# Substitutions in an antibody Fv directed at a CPS-53 prophage protein

The starting design is an antibody Fv modelled against the CPS-53 (KpLE1) prophage protein of Enterobacteriaceae. Its heavy chain (HC) lies along a target helix and the loop that follows, while its light chain (LC) meets that loop and the neighbouring strands. All structures and binding outcomes described here are computed rather than measured.

Target sequence: MNYIYSATTNSFYPLEMKEDYTQADSWPDDAIEVDEQVYIEFSGLPPKGKIRIAGENGFPAWSEIPPPNT

Starting design: VH: EVQLLESGGGVVQPGGSLRLSCAASGFRFNQYDMNWVRQAPGRGLEWVSAISPLGKYTYYADSVKGRFTISRDNSKNTLYLQMNSLRAEDTAVYYCAKLYSKTGGGPDIFNLDYWGQGTLVTVSS VL: DIVMTQSPLSLPVTPGEPASISCRSSQSLVDVYGVNRLDWYLQKPGQSPQLLIYLASNRASGVPDRFSGSGSGTDFTLKISRVEAEDVGVYYCMQPLEWPLTFGQGTRLEIK

Co-folded model of the target and the binder:
Amino acid sequence: MNYIYSATTNSFYPLEMKEDYTQADSWPDDAIEVDEQVYIEFSGLPPKGKIRIAGENGFPAWSEIPPPNT
Amino acid sequence: EVQLLESGGGVVQPGGSLRLSCAASGFRFNQYDMNWVRQAPGRGLEWVSAISPLGKYTYYADSVKGRFTISRDNSKNTLYLQMNSLRAEDTAVYYCAKLYSKTGGGPDIFNLDYWGQGTLVTVSS
Amino acid sequence: DIVMTQSPLSLPVTPGEPASISCRSSQSLVDVYGVNRLDWYLQKPGQSPQLLIYLASNRASGVPDRFSGSGSGTDFTLKISRVEAEDVGVYYCMQPLEWPLTFGQGTRLEIK
């Protein structure tokens, strides 16, 4: 199964649902495709003391809590 | 249909060892954190241990650190708990539980959505 | 570790009457995005626990609307508007905010 990650929403979306999200005006403009291993690692409950953030090149990464300021 | 079946429970003397197994089916096992939760007779639920989907992270309650080891074999859809140096207070029903996870379209959701029926471990002289 | 404290620990109820269960946490269960991370579970007699409420107030699939959750921060409440005989069991709050996951002591709901 193919997923995309959006840095602006810090979220994963199944690629097969792109049309559904687009009709709801909620498909992210900055979607990048990620492999299943990236999805599996970063979509679960974060490791202790960490939170998912948008990392380099628009890919997800773990950061220490608290998250970066906007 | 999601199924979780625990096995390996039994009676063991203090200081002894047991290995619990949890056979999983009906879902993509390698996508979810898996948990052990125990319940001593007449007592409440106590979370014991968890392991991340690919086994990279393991977590333990303070009461079992250094004595219990959680592991998983994703090729066999099986979760394990190796219990060493068992004590009387480890006597409990041990449940295998799946951590549901969802991201996208709203707040991330994590909850223990499916539980097995449990396997009894009795530690007595 | 986050300590979860429930009250009351025993709750005898007449069928058809409301019930209310309190859960307090030793620290805020609000995550960095403002979401309250608190679940409620029910263990009916002779059964494994089952999810009732997640994210403090959302009912799990198949849970009747007489169950409702509320609260924020460190104080949470589960309410049953009209208790039925099938609601007997032990209710646990649990925080899925961080590892280790921790449960309250449980509240035993009984028909009196």
């Amino acid at each position: 199964m193919n997923y995309i990650y959006s840095a602006t929403t810090n979220s994963f979306y199944p690629l097969e649902m792109k049309e559904d999200y687009t009709q709801a005006d909620s498909w992210p403009d900055d979607a990048i495709e990620v492999d299943e291993q990236v999805y599996i690692e970063f979509s679960g409950l974060p490791p202790k003391g960490k939170i998912r953030i948008a990392g380099e090149n628009g890919f997800p990464a773990w950061s220490e809590i608290p998250p970066p300021n906007t | 249909e999601v199924q979780l079946l625990e096995s390996g429970g039994g009676v063991v003397q203090p200081g002894g060892s047991l290995r619990l197994s949890c056979a999983a089916s009906g879902f993509r096992f390698n996508q979810y954190d898996m948990n052990w939760v125990r319940q001593a007779p007449g007592r409440g639920l106590e979370w014991v241990s968890a392991i991340s989907p690919l086994g990279k992270y393991t977590y333990y309650a303070d009461s079992v650190k250094g004595r219990f080891t959680i592991s998983r074999d994703n090729s066999k859809n099986t979760l394990y708990l190796q219990m060493n140096s068992l004590r009387a207070e480890d006597t409990a029903v041990y449940y295998c539980a799946k951590l549901y996870s969802k991201t996208g379209g709203g707040p991330d959701i994590f909850n223990l959505d499916y539980w097995g029926q449990g396997t009894l471990v009795t530690v007595s002289s | 570790d986050i300590v979860m404290t429930q009250s009351p620990l025993s709750l005898p109820v007449t069928p058809g009457e409301p019930a209310s269960i309190s859960c307090r946490s030793s620290q805020s269960l609000v995550d960095v995005y403002g979401v309250n991370r608190l679940d409620w579970y029910l263990q009916k007699p002779g059964q494994s626990p089952q999810l009732l409420i997640y994210l403090a107030s959302n009912r799990a699939s198949g849970v009747p609307d007489r169950f409702s959750g509320s609260g924020s921060g460190t104080d949470f409440t589960l309410k049953i508007s009209r208790v039925e005989a099938e609601d007997v069991g032990v209710y646990y709050c649990m925080q899925p905010l961080e590892w280790p996951l921790t449960f309250g002591q449980g509240t035993r709901l009984e028909i009196k």

Residues are numbered sequentially along each chain, not by an antibody numbering scheme. On the helix, HC Gln31, Pro53 and Leu54 gather around target Ile40, flanked by salt bridges from HC Arg28 to target Glu36 and from HC Lys56 to target Glu41. HC Leu99, HC Phe110 and LC Trp99 cover target Leu45 in the loop. Each variant is built on, and compared with, the best design so far, called the current lead.

## 1. HC Gly104→Gln

HC Gly104, in CDR-H3, only grazes target Ser11 and Phe12. Predicted binding after the substitution is about the same. The glutamine rests against target Phe12 and hydrogen-bonds to target Tyr39, but fixing a flexible side chain in place may cost as much as these contacts return. The starting design remains the lead.

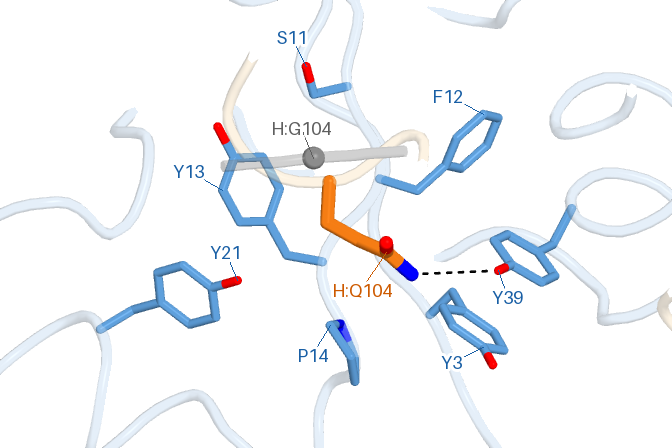
HC Gly104→Gln near target Ser11, Phe12 and Tyr39, with the old side chain in gray, the new one in orange and target residues in blue. These views use one predicted model apiece and draw its polar contacts as dashes; the text follows the consensus of the predictions, so the two can differ.

## 2. LC Tyr33→Leu

LC Tyr33, in CDR-L1, lies against target Ile51 and hydrogen-bonds to target Asn10 and the backbone of target Arg52. In the leucine variant, the modelled association is about as strong as in the current lead. Leucine makes no lasting contact, which suggests that the tyrosine contributes little on balance. The substitution is not kept.

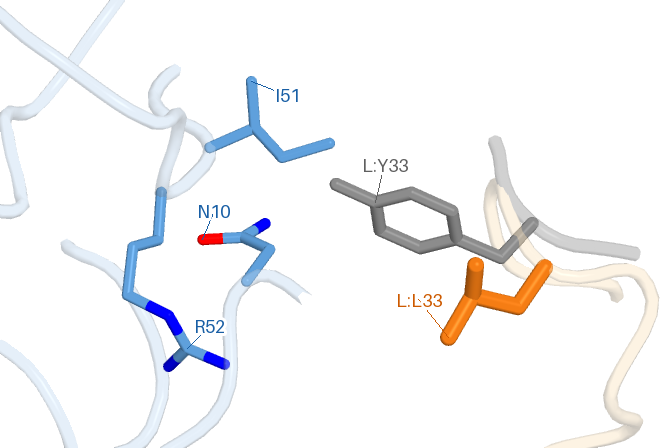
LC Tyr33→Leu beside target Asn10, Ile51 and Arg52.

## 3. HC Gln31→Tyr

HC Gln31, in CDR-H1, hydrogen-bonds to target Glu36 and touches target Ile40. With tyrosine installed, the Fv is predicted to be a superior binder. The hydrogen bond to Glu36 persists, and the ring lies against target Tyr3, Glu36, Tyr39 and Ile40. The gain probably comes from covering more of this partly hydrophobic helix face without giving up the polar contact. This variant becomes the lead.

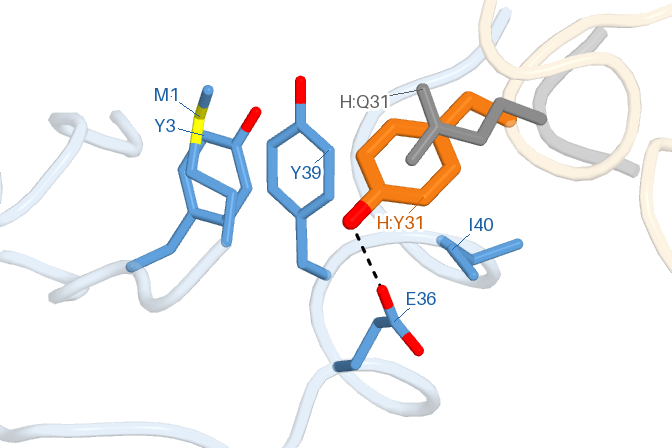
HC Gln31→Tyr among target Tyr3, Glu36, Tyr39 and Ile40.

## 4. HC Asp108→Ile

HC Asp108, in CDR-H3, forms a salt bridge with target Arg52. The isoleucine variant's affinity is estimated to be lower than that of the current lead. Isoleucine settles against target Ser43 and cannot pair with the arginine. Nearby CDR-H3 residues gain contacts with target Phe12, Tyr21 and Tyr39, while CDR-H1 loses touch with target Met1 and Tyr3. The missing charge pair is the likeliest cause, and aspartate stays.

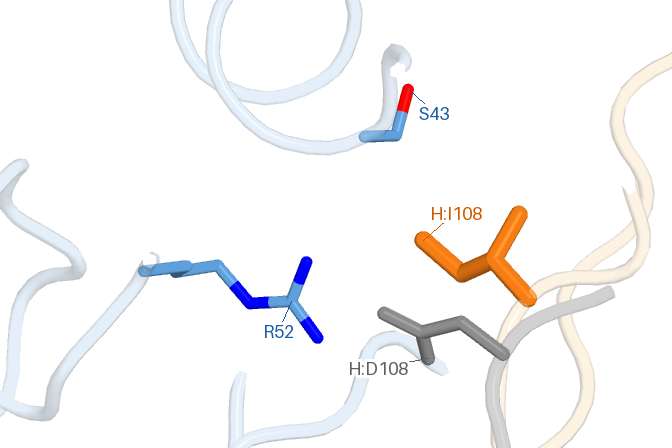
HC Asp108→Ile beside target Ser43 and Arg52.

## 5. HC Leu54→Ser

HC Leu54, in CDR-H2, rests on target Ile40. When serine is introduced, predicted binding is essentially unchanged. The smaller residue has no steady contact with the target, but HC Tyr31 and Pro53 may cover Ile40 well enough without it. The lead retains leucine.

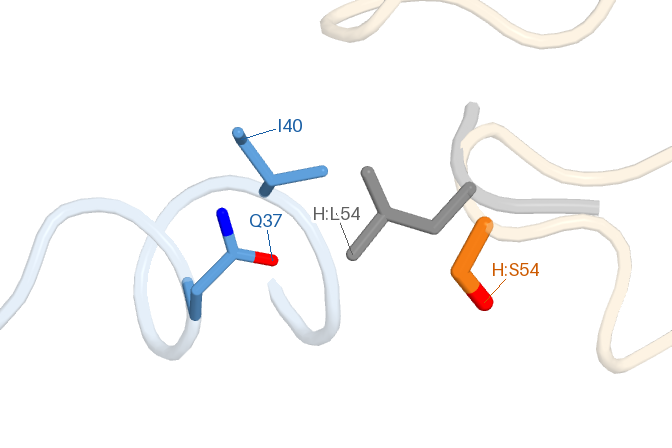
HC Leu54→Ser near target Gln37 and Ile40.

## 6. LC Tyr33→Asn

In the current lead, LC Tyr33 hydrogen-bonds to target Asn10 and the target Arg52 backbone. Computed binding after its replacement by asparagine is much the same. Although polar, asparagine does not take over these bonds, which may be worth little because water can satisfy the same groups. Tyrosine is retained.

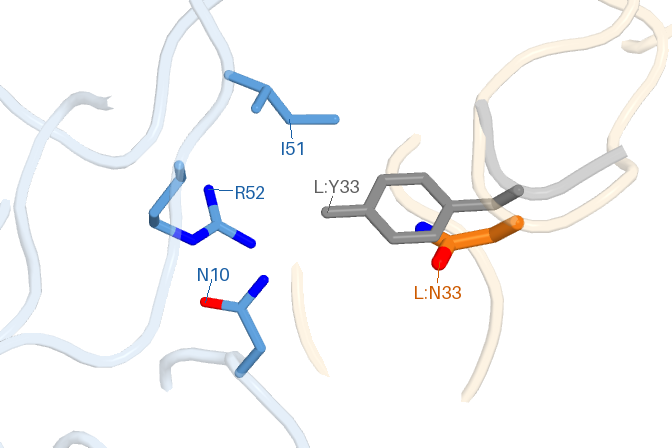
LC Tyr33→Asn with target Asn10, Ile51 and Arg52.

## 7. HC Ser101→Lys, HC Thr103→Ser and LC Val32→Tyr

In CDR-H3, HC Ser101 brushes target Ser43 and Gly44, and HC Thr103 hydrogen-bonds to the target Phe12 backbone. In CDR-L1, LC Val32 sits against target Ile51. The variant carrying all three substitutions is predicted to hold the target more strongly than the current lead.

HC Lys101 lies along target Tyr39 and Ser43 and hydrogen-bonds to the serine, a role suited to its long aliphatic stem and polar tip. HC Ser103 touches target Pro14, HC Gly104 gains a backbone-to-backbone hydrogen bond with target Phe12, and LC Tyr32 keeps the contact with Ile51. A closer fit of CDR-H3 is a plausible explanation, but no single substitution can be credited. All three are carried forward.

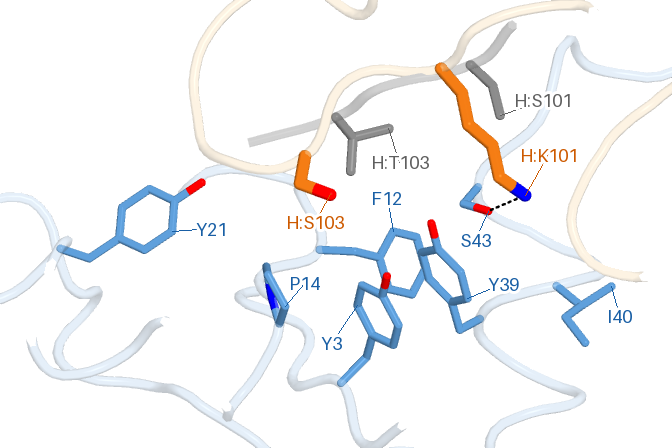
HC Thr103→Ser and HC Ser101→Lys near target Phe12, Pro14, Tyr39 and Ser43.

## 8. LC Pro96→Leu

LC Pro96, in CDR-L3, makes only glancing contact with target Leu45. With leucine in its place, the Fv is expected to bind better. The leucine is just as marginal a contact, so direct packing does not explain the result. Elsewhere, LC Trp99 gains a hydrogen bond to the target Pro46 backbone, and HC Ser103 now touches target Phe12 and bonds to its backbone. Removing the proline's constraint may let the loops settle more favourably. This variant is the new lead.

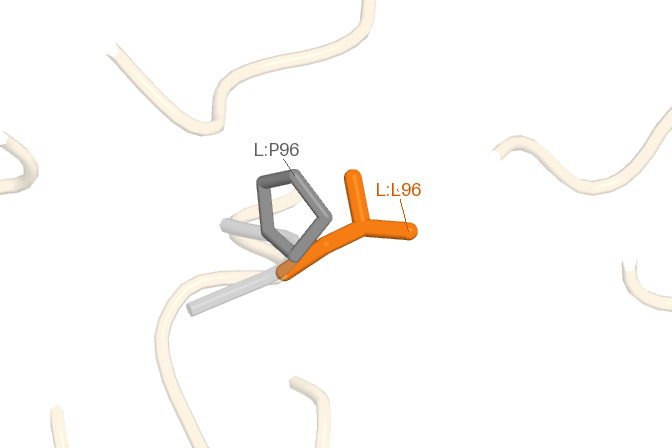
LC Pro96→Leu, with no target residue close enough to be drawn.

## 9. LC Pro100→Leu

LC Pro100, also in CDR-L3, just reaches target Lys48. The leucine variant's estimated affinity is close to that of the current lead. Leucine finds no stable partner, and LC Tyr32 loses its contact with target Pro66. Replacing a proline in this loop is evidently not helpful in itself, and the substitution is dropped.

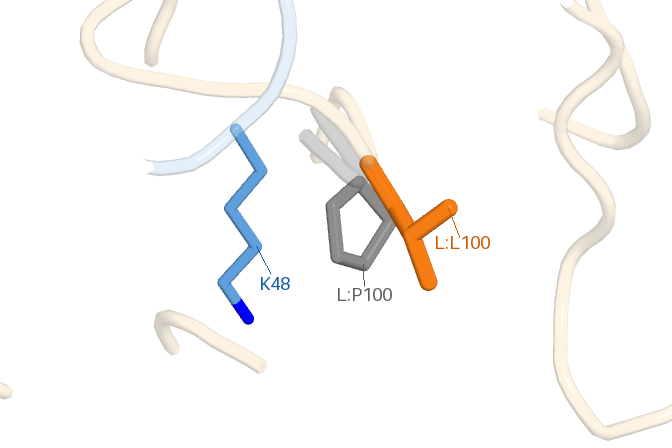
LC Pro100→Leu near target Lys48.

## 10. LC Tyr33→Asp

LC Tyr33 still bonds to target Asn10 and the target Arg52 backbone. When aspartate is introduced, modelled binding hardly changes. The carboxylate forms no salt bridge with Arg52 or any other lasting contact, while LC Tyr32 picks up target Ile65. An acid placed near an arginine does not necessarily pair with it. The lead is unchanged.

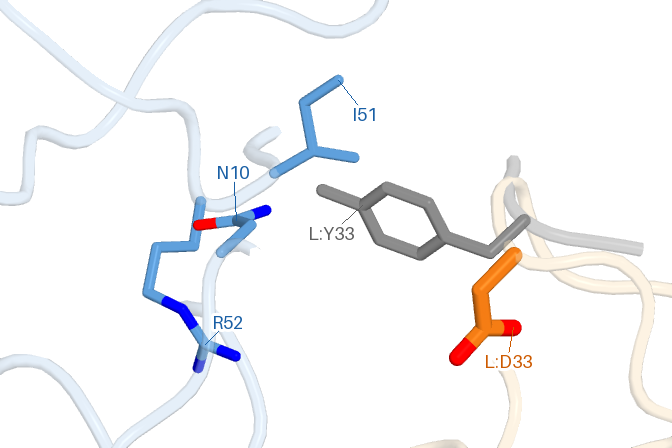
LC Tyr33→Asp beside target Asn10, Ile51 and Arg52.

## 11. HC Ile109→Val

HC Ile109 lies between two contacting residues of CDR-H3 but has no steady target contact of its own. Predicted binding after the substitution is about the same. Valine likewise stays clear of the target and, being β-branched too, probably preserves the loop's shape. It is not adopted.

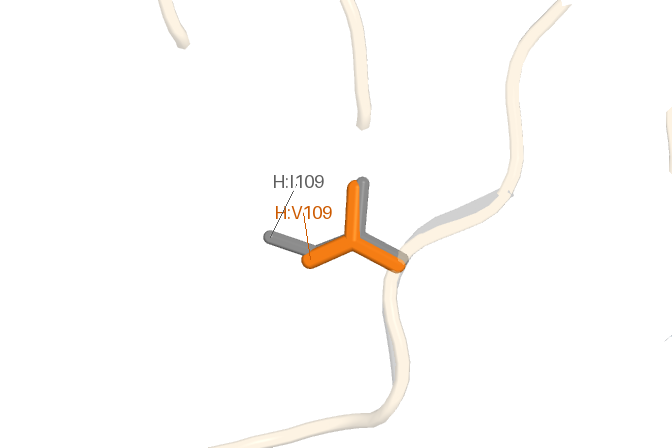
HC Ile109→Val, with no target residue within drawing range.

## 12. HC Pro53→Tyr, HC Leu54→His and LC Pro100→Tyr

HC Pro53 and Leu54 both lie against target Ile40, and LC Pro100 grazes target Lys48. In the combined variant, the computed association is weaker than in the current lead.

HC Tyr53 contacts target Ile40 and Glu41, HC His54 loses hold of the target, and LC Tyr100 remains marginal. The salt bridge from HC Lys56 to target Glu41 disappears, as do the contacts of LC Tyr33 with target Asn10 and LC Trp99 with target Pro47. Added bulk in CDR-H2 may disturb the fit against the helix, although the substitutions cannot be separated. None is kept.

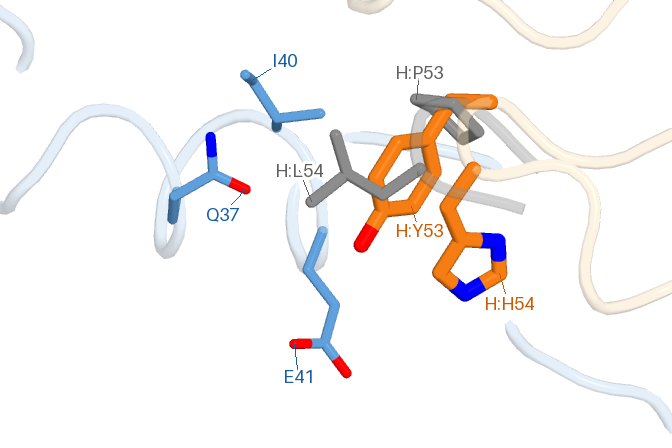
HC Pro53→Tyr and HC Leu54→His near target Gln37, Ile40 and Glu41.

## 13. HC Arg28→Leu, HC Ile109→Val and LC Tyr33→Asp

HC Arg28 pairs with target Glu36, HC Ile109 has no regular partner, and LC Tyr33 bonds to target Asn10 and the target Arg52 backbone. With all three replaced, the Fv is predicted to be a roughly equivalent binder. None of the new residues engages the target steadily, and LC Tyr32 trades target Pro66 for Ile65. The result agrees with the separate tests of HC Val109 and LC Asp33, and the lead stands.

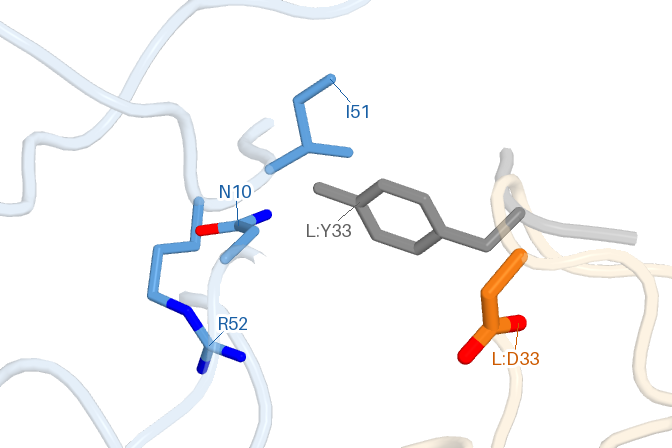
LC Tyr33→Asp, one of this variant's substitutions, with target Asn10, Ile51 and Arg52.

## 14. HC Arg28→Leu

Here HC Arg28, the CDR-H1 salt-bridge partner of target Glu36, is replaced alone. The variant's affinity is estimated to be near that of the current lead. Leucine makes no lasting contact, so the bridge appears dispensable, perhaps because HC Tyr31 also hydrogen-bonds to Glu36. Arginine remains in the lead.

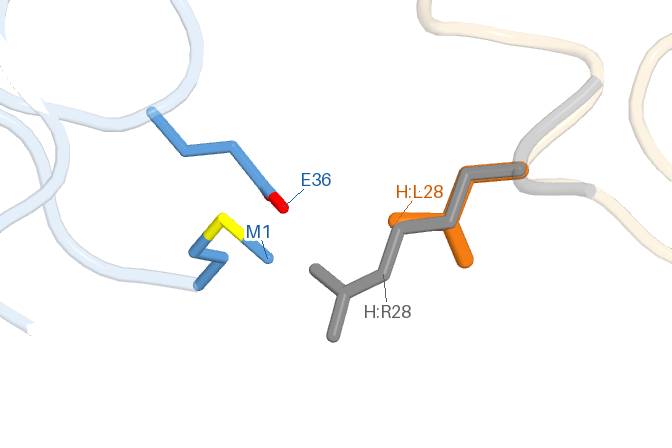
HC Arg28→Leu near target Met1 and Glu36.

## 15. HC Tyr100→Phe

HC Tyr100, in CDR-H3, does not consistently touch the target. When phenylalanine is introduced, predicted binding is left essentially as it was. The new ring is equally uninvolved, so the lost hydroxyl seems to have no role at the interface. The substitution is set aside.

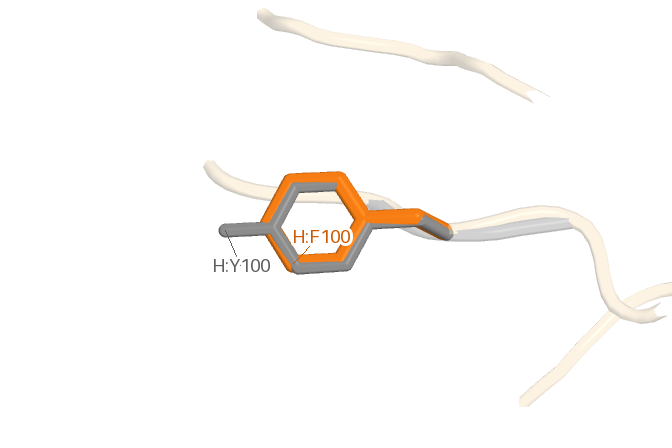
HC Tyr100→Phe, with no target residue near enough to show.

## 16. HC Asn111→Tyr

HC Asn111, further along CDR-H3, also lacks a steady target contact. Modelled binding after the change to tyrosine is about the same. The larger side chain finds no partner, and aromatic bulk presumably helps only where there is target surface to cover. Asparagine is retained.

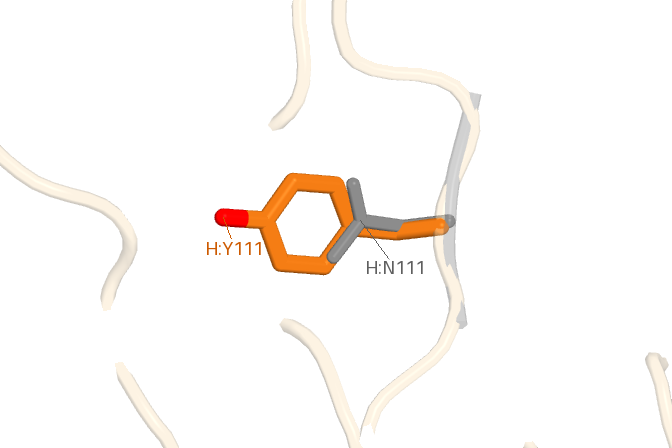
HC Asn111→Tyr, with no target residue close enough to appear.

## 17. HC Tyr31→Asn, HC Lys102→His and LC Leu101→Val

HC Tyr31 covers target Glu36, Tyr39 and Ile40 and hydrogen-bonds to the glutamate. HC Lys102 only brushes target Tyr21, as LC Leu101 does target Leu45. This variant is predicted to bind more weakly than the current lead.

HC Asn31 keeps only the Ile40 contact, HC His102 stays marginal, and LC Val101 has no stable contact. HC Gly105 gains backbone hydrogen bonds to target Ser11 and Tyr13, and LC Leu96 closes on target Leu45, but LC Trp99 loses target Pro47. Loss of the tyrosine is a likely contributor, given variant 3, although it is not isolated here. The substitutions are discarded.

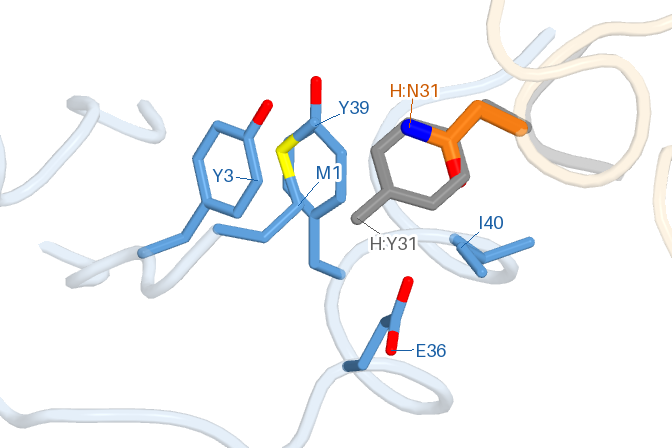
HC Tyr31→Asn among target Tyr3, Glu36, Tyr39 and Ile40.

## The final design

The best design overall is variant 8, which carries HC Gln31→Tyr, Ser101→Lys and Thr103→Ser together with LC Val32→Tyr and Pro96→Leu. It is predicted to bind far better than the starting design, and its interface is modelled with confidence.

Final design: VH: EVQLLESGGGVVQPGGSLRLSCAASGFRFNYYDMNWVRQAPGRGLEWVSAISPLGKYTYYADSVKGRFTISRDNSKNTLYLQMNSLRAEDTAVYYCAKLYKKSGGGPDIFNLDYWGQGTLVTVSS VL: DIVMTQSPLSLPVTPGEPASISCRSSQSLVDYYGVNRLDWYLQKPGQSPQLLIYLASNRASGVPDRFSGSGSGTDFTLKISRVEAEDVGVYYCMQLLEWPLTFGQGTRLEIK

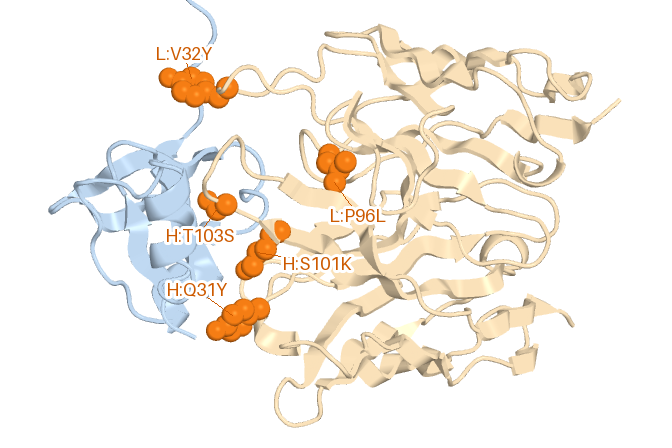
The final complex, with the target in pale blue, the binder in pale orange and side chains that differ from the start as orange spheres.

## What the predictions favour

On the target helix, the predictions favour an aromatic residue with a hydrogen-bonding group at HC 31, covering target Tyr39 and Ile40 while bonding to target Glu36. They also favour an acid at HC 108, opposite target Arg52, and leucine over proline at LC 96, probably for its effect on loop shape. HC Lys101 against target Tyr39 and Ser43, HC Ser103 beside target Phe12, and LC Tyr32 on target Ile51 are supported only as a set. HC Leu99, HC Phe110 and LC Trp99 provide hydrophobic cover for the loop around target Leu45, although their importance is untested.

The changes to avoid are a hydrophobic replacement for HC Asp108 and, less certainly, a small residue at HC 31 or added bulk at HC 53 and 54. HC Arg28, HC Leu54 and LC Tyr33 can each give up their contacts with little predicted cost, and the substitutions tried alone at HC 100, 109 and 111, off the contact surface, bring no predicted gain.